# Fitting a minibinder to a HipA subdomain protein

This site on the HipA N-terminal subdomain 1 domain-containing protein, a bacterial target, poses a mixed chemical problem. Its helices present aromatic and aliphatic side chains, while neighbouring loops offer backbone polar groups and an acidic side chain. How can a 66-residue helical minibinder cover such a surface and compensate for the water it displaces?

Target sequence: MKKIGRVFFRDTYAGKIEQADGAYQFTYDPEYLDRVDSHPISLTLPLRRDPYVEKTMIPFFDGLIPEGWLLNLAVKNWKIDRRDRMTLLLTLCEDCIGAVKIVNVSEEN

Starting binder: SEVQRLFFRWLGAGEHDTALRHFKSMSALHKRLADQNAGTEAGRRYRRAEREYWRAYRIYKRLIAQ

Predicted structure:
């Protein structure tokens, strides 16, 4: 199963975060990159055409996930494996603090 | 922490409107304090508090909606 999140910066679609085949990938949307006023979603993820690919959750996105007692509550209540950083991201970070929002578009019926 | 104690206290008491208003307003307050103190250690502490209150708000809201 492929897990996909649409990533918005200040309510503008900026790109997608994907998990497939044991890798995590963030790709800026080409139209976002072509905007005159585009801004990177993070200083750690400069604007570029090539994807960011990692074997573990990309650090910027991992930092959006709750920690401590809130993580414990969330994993227990929604029965999520705490090692499944993508499911945590897609479940918990739609209304994240700051300018970045992630909308789950995984799984079709 | 105080956020955790209040979270479960209000959740158990059914005081949902009180909890949601508190967590949202405290997050907004700490956002203002963090913005006013950007680049300082105090500002970073305010930012961490802002995040905890906002996450508590969102998780609480989601729990009572299920």
């Amino acid at each position: 199963m492929k897990k996909i999140g649409r990533v918005f910066f200040r309510d503008t679609y900026a790109g997608k975060i994907e998990q497939a085949d044991g890798a995590y990938q963030f790709t800026y949307d080409p139209e976002y990159l072509d905007r005159v006023d585009s801004h990177p979603i993070s200083l750690t993820l400069p604007l570029r055409r090539d994807p960011y690919v990692e074997k573990t959750m990309i650090p910027f996105f991992d930092g959006l996930i709750p920690e401590g007692w809130l993580l414990n509550l969330a994993v227990k209540n929604w029965k999520i494996d705490r090692r499944d950083r993508m499911t945590l991201l897609l479940t918990l970070c739609e209304d994240c603090i700051g300018a970045v929002k992630i909308v789950n578009v995984s799984e079709e019926n | 922490s105080e956020v955790q104690r209040l979270f479960f206290r209000w959740l158990g008491a059914g005081e949902h409107d009180t909890a949601l208003r508190h967590f949202k307003s405290m997050s907004a307050l700490h956002k203002r304090l963090a913005d006013q103190n950007a680049g300082t250690e105090a500002g970073r502490r305010y930012r961490r508090a802002e995040r905890e209150y906002w996450r508590a708000y969102r998780i609480y809201k989601r729990l009572i909606a299920q």

Every structure, gain, loss and tie described here is a computational estimate, not a measurement. Each trial alters the parent sequence, meaning the best design up to that point, and only improvements carry forward. Target residues are identified as such; all others belong to the binder.

## 1. Arg55Thr and Ala56Lys

In helix 3, Arg55 hydrogen-bonds to the backbone of target Gly63 and rests against target Pro66, while Ala56 grazes target Leu70. Does Arg55Thr with Ala56Lys weaken or strengthen binding?

Neither; predicted binding is steady. Thr55 meets target Pro66 and Leu70, and Lys56 reaches target Trp69, but Val3 and Glu52 lose contact with that ring. Gains and losses may cancel.

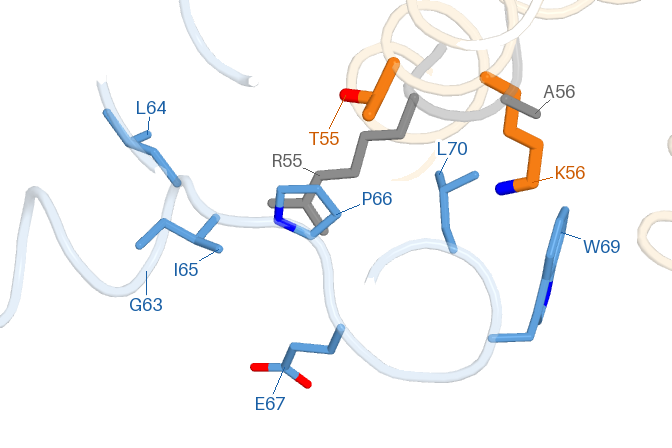
Arg55Thr and Ala56Lys, with old side chains gray, new ones orange, and target residues including Gly63, Pro66 and Trp69 blue. Only one of the repeated predictions is pictured each time, with dashes for its possible hydrogen bonds; the discussion ignores those that don't recur across predictions.

## 2. Arg62Trp

Arg62, late in helix 3, lies against target Trp78 and hydrogen-bonds to the backbone of target Thr91. Is the Arg62Trp variant a weaker or stronger partner?

Weaker, the prediction suggests. The tryptophan cannot be placed reliably, so its contacts offer no explanation, though a rigid ring may be a poor substitute for arginine's flexible, polar reach.

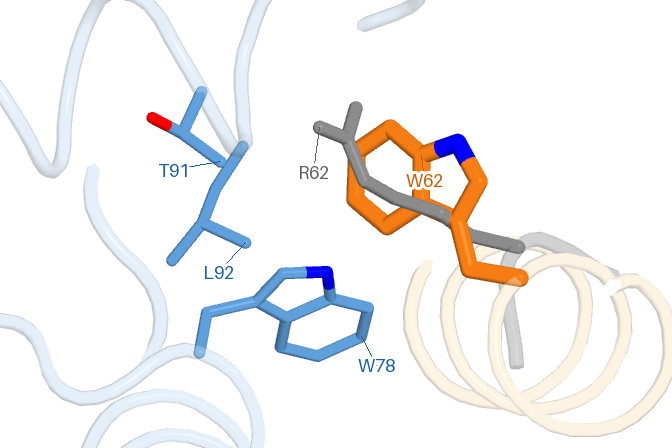
Arg62Trp beside target Trp78, Thr91 and Leu92.

## 3. Arg51Lys and Arg55Asn

In helix 3, Arg51 touches target Ile97, and Arg55 engages target Gly63 and Pro66. Does Arg51Lys with Arg55Asn retain, exceed or fall short of the parent sequence's binding?

It exceeds it by a large predicted margin, and both substitutions carry forward. Lys51 takes over the hydrogen bond to the backbone of target Gly63, while Asn55 stays against target Pro66. This division of labour may fit the loop better, but neither substitution can be credited alone.

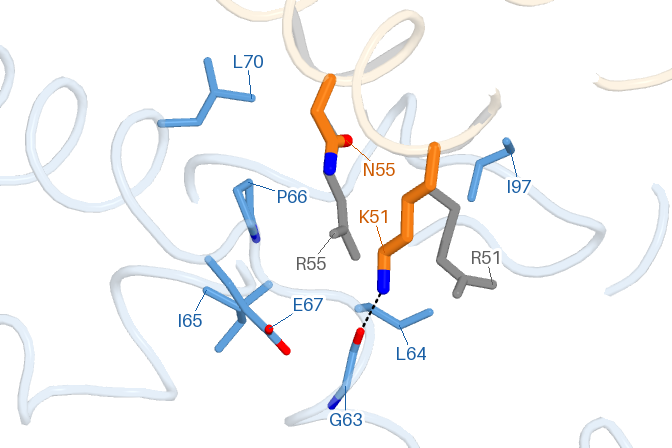
Arg51Lys and Arg55Asn near target Gly63, Pro66 and Ile97.

## 4. Gln4Glu and Arg62Lys

Gln4 in helix 1 leans on target Trp69, and Arg62 spans target Trp78 and Thr91. Does Gln4Glu with Arg62Lys undermine what the parent sequence does well?

No, it is predicted to keep pace, and the parent sequence stands. Both new residues preserve those contacts. Lys61 gains a salt bridge to target Asp95 as Arg58 loses one, possibly an even trade.

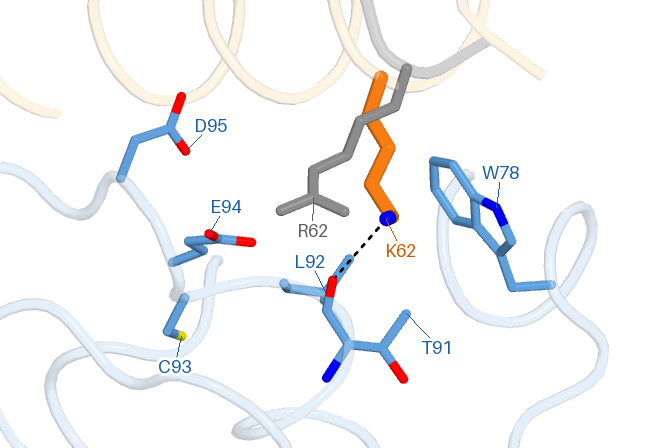
Arg62Lys beside target Trp78, Thr91 and Asp95.

## 5. Gln4Tyr

Gln4 sits against target Trp69. How would you characterise the effect of Gln4Tyr?

Unfavourable: predicted binding suffers. Tyr4 touches the same ring, and Arg58 even gains a hydrogen bond to the backbone of target Leu64, so the contacts do not explain the decline.

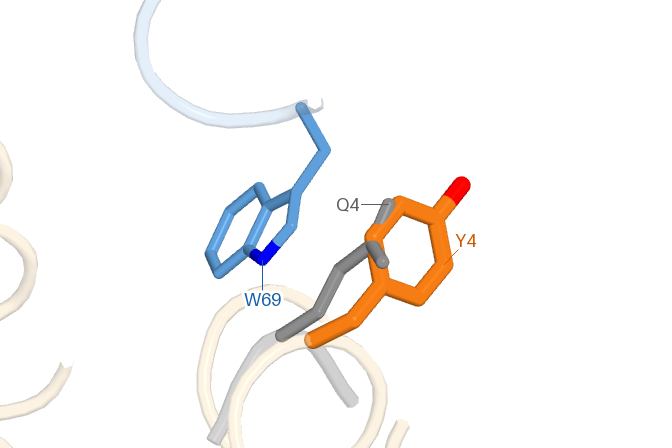
Gln4Tyr next to target Trp69.

## 6. Phe8Tyr and Arg58His

Phe8 in helix 1 covers target Trp69 and Leu73. Arg58 in helix 3 hydrogen-bonds to the backbone of target Leu92, touches target Cys96 and forms a salt bridge with target Asp95. Does Phe8Tyr with Arg58His weaken or strengthen binding?

Neither; computed binding holds level. Tyr8 keeps only target Trp69, and His58 simply rests against target Asp95. New contacts may compensate: Lys51 bonds to the backbone of target Ile65, and Ala56 meets target Leu70.

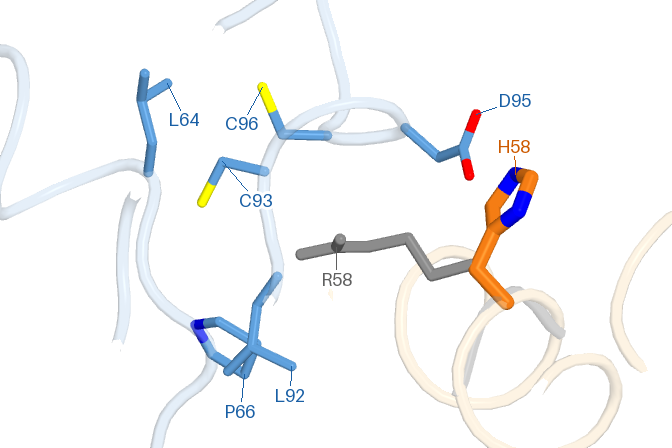
Arg58His near target Leu92, Asp95 and Cys96.

## 7. Glu50Met and Lys51Thr

In helix 3, Glu50 touches target Ile97, and Lys51 bonds to the backbone of target Gly63. Is the variant with Glu50Met and Lys51Thr a weaker or stronger partner?

Weaker, as modelled. Met50 still meets target Ile97, but Thr51 makes no lasting contact. Threonine is probably too short to reach the loop, although the methionine may also contribute to the loss.

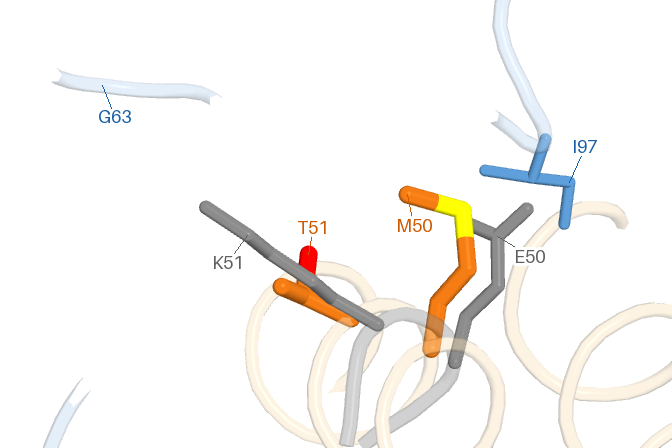
Glu50Met and Lys51Thr with target Gly63 and Ile97.

## 8. Leu63Ile

Near the end of helix 3, Leu63 nestles against target Leu73, Asn77 and Trp78. Does Leu63Ile retain, exceed or fall short of the parent sequence's binding?

It is predicted to exceed it, and Ile63 carries forward. The new residue contacts target Leu73 and Trp78, while Trp54 loses touch with target Cys96. No added contact explains the gain; isoleucine's branching may simply suit this hydrophobic patch.

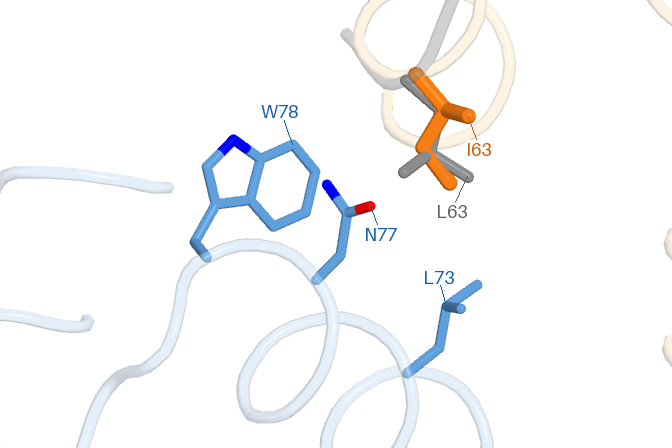
Leu63Ile beside target Leu73, Asn77 and Trp78.

## 9. Gly12Ala and Arg62Lys

Gly12 in helix 1 has no consistent partner on the target. Arg62 now pairs with target Asp95 as well as engaging target Trp78 and Thr91. Does Gly12Ala with Arg62Lys undermine the parent sequence?

Yes, predicted binding declines. Ala12 also finds no partner. Lys62 keeps target Trp78 and Thr91, but neither it nor Arg58 forms a salt bridge to target Asp95. That loss is a plausible cause, though Arg62Lys is tolerated alongside Gln4Glu in trial 4.

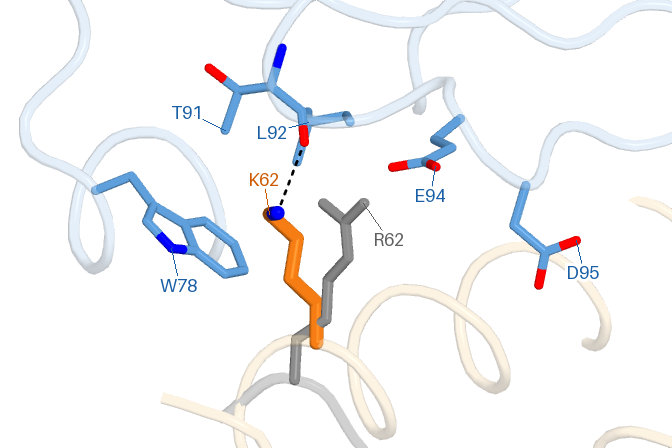
Arg62Lys near target Trp78, Thr91 and Asp95.

## 10. Trp54Lys

Trp54 in helix 3 hydrogen-bonds to the backbone of target Asp95 and lies against target Ile97. What is the effect of Trp54Lys?

Unfavourable: modelled binding weakens. Lys54 still touches target Ile97 but lacks the hydrogen bond, and Arg58 loses its polar links to target Leu92 and Asp95. The indole probably both grips the loop and helps position its neighbour.

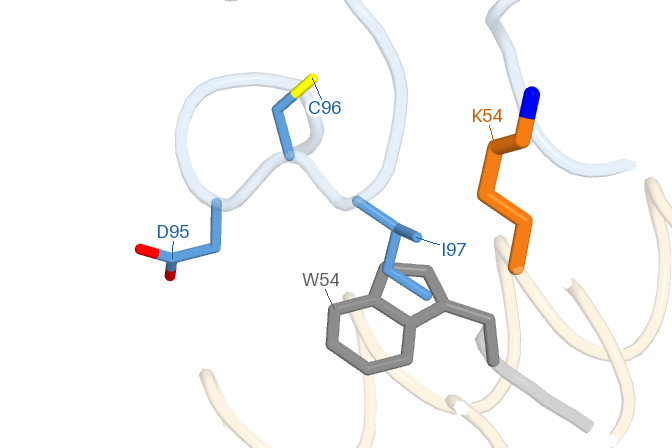
Trp54Lys beside target Asp95, Cys96 and Ile97.

## 11. Glu52Asp and Arg58Val

Glu52 in helix 3 hydrogen-bonds to target Trp69, and Arg58 engages target Leu92, Asp95 and Cys96. Does Glu52Asp with Arg58Val weaken or strengthen binding?

It weakens predicted binding. Asp52 only brushes target Leu70, and Val58 merely touches target Asp95. Both shorter side chains give up polar bonds, a likely cost that this trial cannot apportion between them.

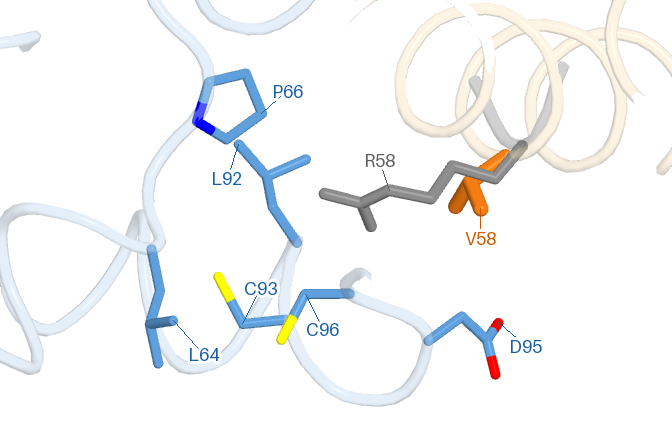
Arg58Val near target Leu92, Asp95 and Cys96.

## 12. Trp54Phe and Arg62His

Trp54 bonds to the backbone of target Asp95, while Arg62 pairs with that residue's charge and bonds to target Thr91. Is the variant with Trp54Phe and Arg62His a weaker or stronger partner?

Far weaker, by prediction. Phe54 lies along target Asp95, Cys96 and Ile97, and His62 touches target Trp78, but the polar bonds of both positions vanish. Lys51 also loses its hydrogen bond and Arg58 its salt bridge. Ring contact apparently cannot replace this network.

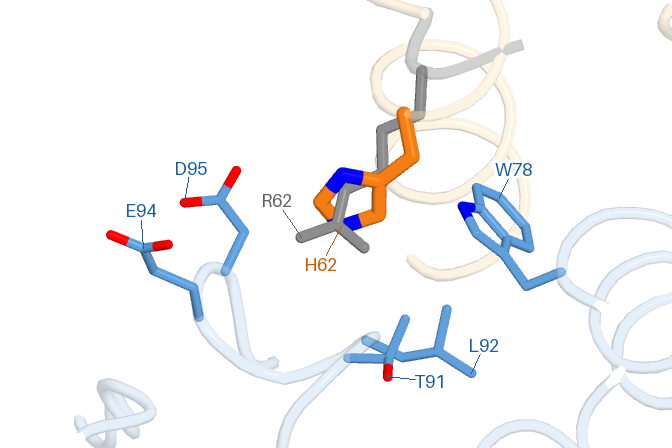
Arg62His with target Trp78, Thr91 and Asp95.

## 13. Arg58Leu

Arg58 links the backbone of target Leu92 with the carboxylate of target Asp95. Does Arg58Leu retain, exceed or fall short of the parent sequence's binding?

It falls short in the prediction. Leu58 touches target Asp95 but makes neither bond, and Arg62 loses its salt bridge too. Since histidine is tolerated in trial 6 without arginine's bonds, the trouble may partly be a wholly nonpolar group beside an acidic loop.

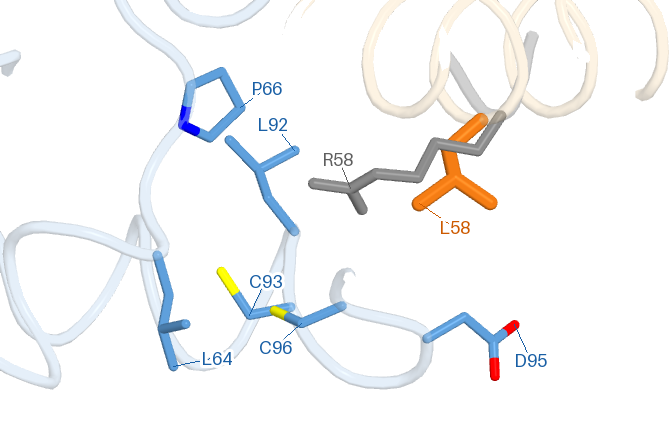
Arg58Leu beside target Leu92, Asp95 and Cys96.

## 14. Glu52Val

Glu52 accepts a hydrogen bond from target Trp69. Does Glu52Val undermine what the parent sequence does well?

No, computed binding keeps pace, and the parent sequence is unchanged. Val52 drops the bond and only skims target Leu70. That bond therefore seems dispensable, which points to Arg58Val as the likelier cause of the loss in trial 11.

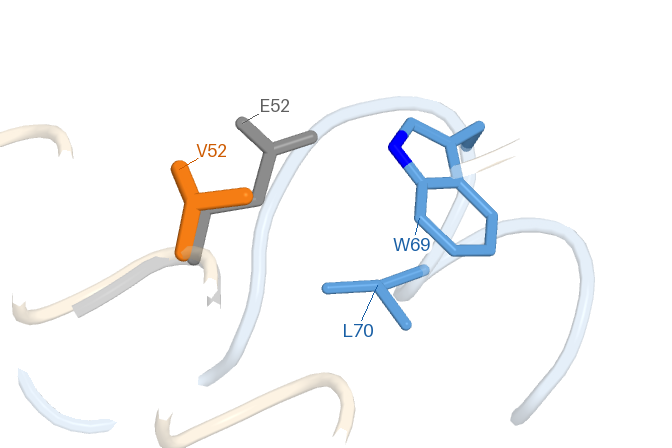
Glu52Val near target Trp69 and Leu70.

## 15. Asn55His and Arg62Lys

Asn55 rests on target Pro66, and Arg62 engages target Trp78, Thr91 and Asp95. How would you characterise the effect of Asn55His with Arg62Lys?

Unfavourable: binding is expected to suffer. His55 keeps the proline contact. Lys62 touches target Trp78 and Thr91, but without the hydrogen bond or salt bridge. This echoes trial 9 and suggests that lysine incompletely replaces arginine's forked tip, although neither trial isolates it.

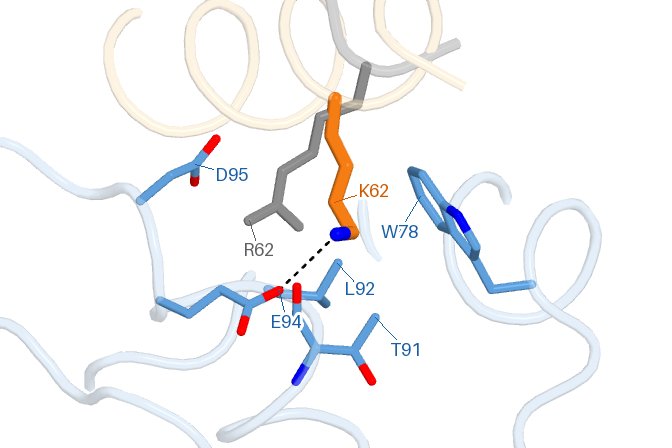
Arg62Lys with target Trp78, Thr91 and Asp95.

## 16. Val3Ala and Gln4Glu

Early in helix 1, Val3 and Gln4 both lie against target Trp69. Does Val3Ala with Gln4Glu weaken or strengthen binding?

It strengthens predicted binding, and both substitutions carry forward. Ala3 scarcely reaches target Trp69, Glu4 stays against it and Ala56 now joins in, while Ile63 loses target Trp78. Less bulk may let the ring of target Trp69 settle toward helix 3. Alternatively, Glu4 may help, which could explain why Arg62Lys is tolerated in trial 4.

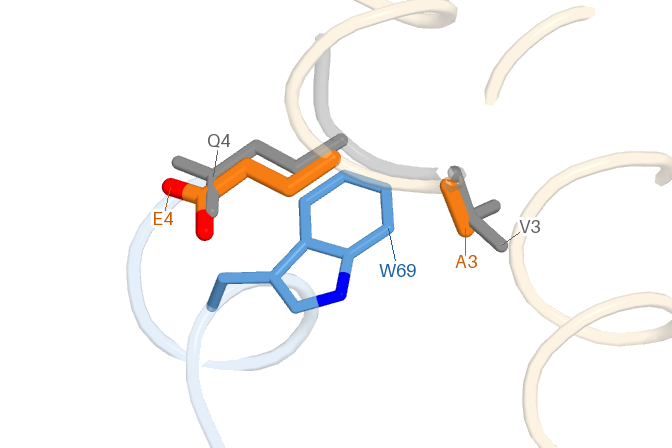
Val3Ala and Gln4Glu beside target Trp69.

## 17. Trp54Lys and Ala56Thr

Trp54 holds target Asp95 and Ile97, and Ala56 touches target Trp69. Is the variant with Trp54Lys and Ala56Thr a weaker or stronger partner?

Much weaker, as computed. Lys54 and Thr56 keep target Ile97 and Trp69 respectively, but the backbone bond to target Asp95 disappears, as does Arg58's salt bridge. Trial 10 implicates the loss of tryptophan, and threonine's extra bulk may add to the cost.

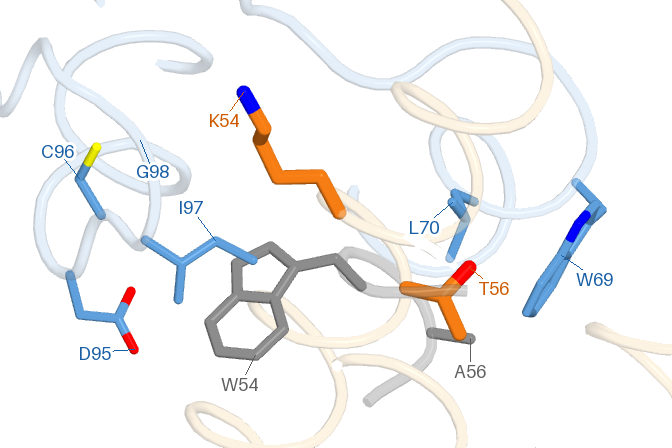
Trp54Lys and Ala56Thr near target Trp69, Asp95 and Ile97.

## 18. Glu50His and Arg58Leu

Glu50 meets target Ile97, and Arg58 engages target Leu92, Asp95 and Cys96. Does Glu50His with Arg58Leu retain, exceed or fall short of the parent sequence's binding?

It is predicted to fall far short. His50 hardly reaches target Ile97, and Leu58 touches target Asp95 without polar bonds. As in trial 13, Lys51's new links to target Ile65 and Glu67 appear insufficient to compensate.

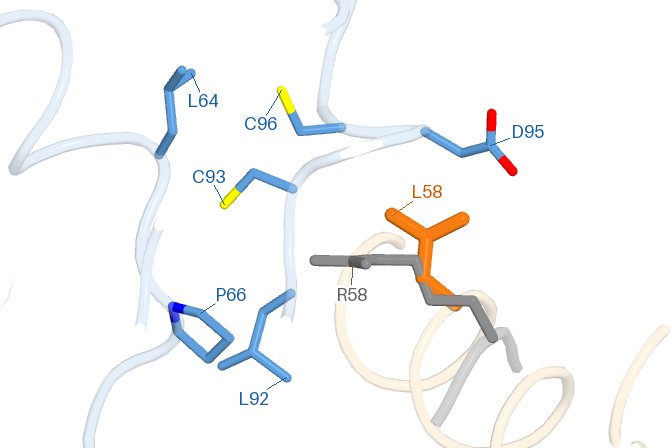
Arg58Leu with target Leu92, Asp95 and Cys96.

## What this target wants from a binder

The best design combines Val3Ala, Gln4Glu, Arg51Lys, Arg55Asn and Leu63Ile. It is predicted to bind far better than the start, with a confidently modelled interface.

Final binder: SEAERLFFRWLGAGEHDTALRHFKSMSALHKRLADQNAGTEAGRRYRRAEKEYWNAYRIYKRIIAQ

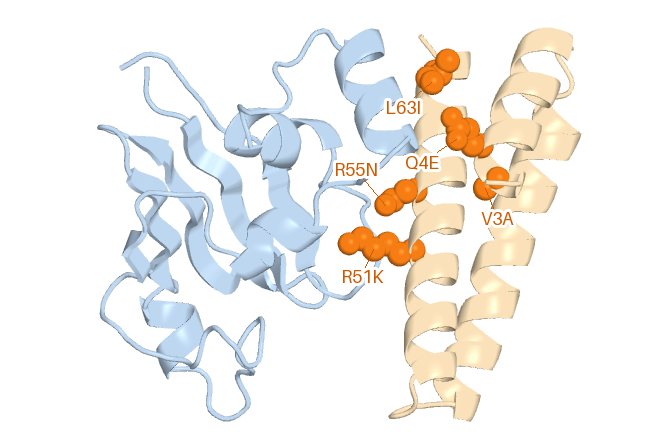
The final complex, with the target pale blue, the binder pale orange and side chains that differ from the start as orange spheres.

Along the target's loop around Asp95, the predictions favour large side chains that combine surface contact with hydrogen bonding. Trp54, Arg58 and Arg62 each bond to the target's backbone, and both arginines pair with target Asp95. At the target's Gly63 to Pro66 stretch, they favour a long donor, Lys51, together with a compact neighbour, Asn55.

Against the target's helices, the preferred surface is mostly hydrophobic. Phe7 and Phe8 cover target Trp69 and Leu73, Ile59 meets target Leu70 and Trp78, and isoleucine outperforms leucine at position 63, though positions 7 and 59 are never varied. Around target Trp69, the predictions favour small Ala3 paired with Glu4, while Glu52's hydrogen bond appears optional.

The predictions argue against tyrosine at binder position 4, lysine at 54, aliphatic residues at 58 and tryptophan at 62. Less directly, through paired substitutions, they also discourage shortening Lys51 to threonine or trading Arg62 for lysine or histidine.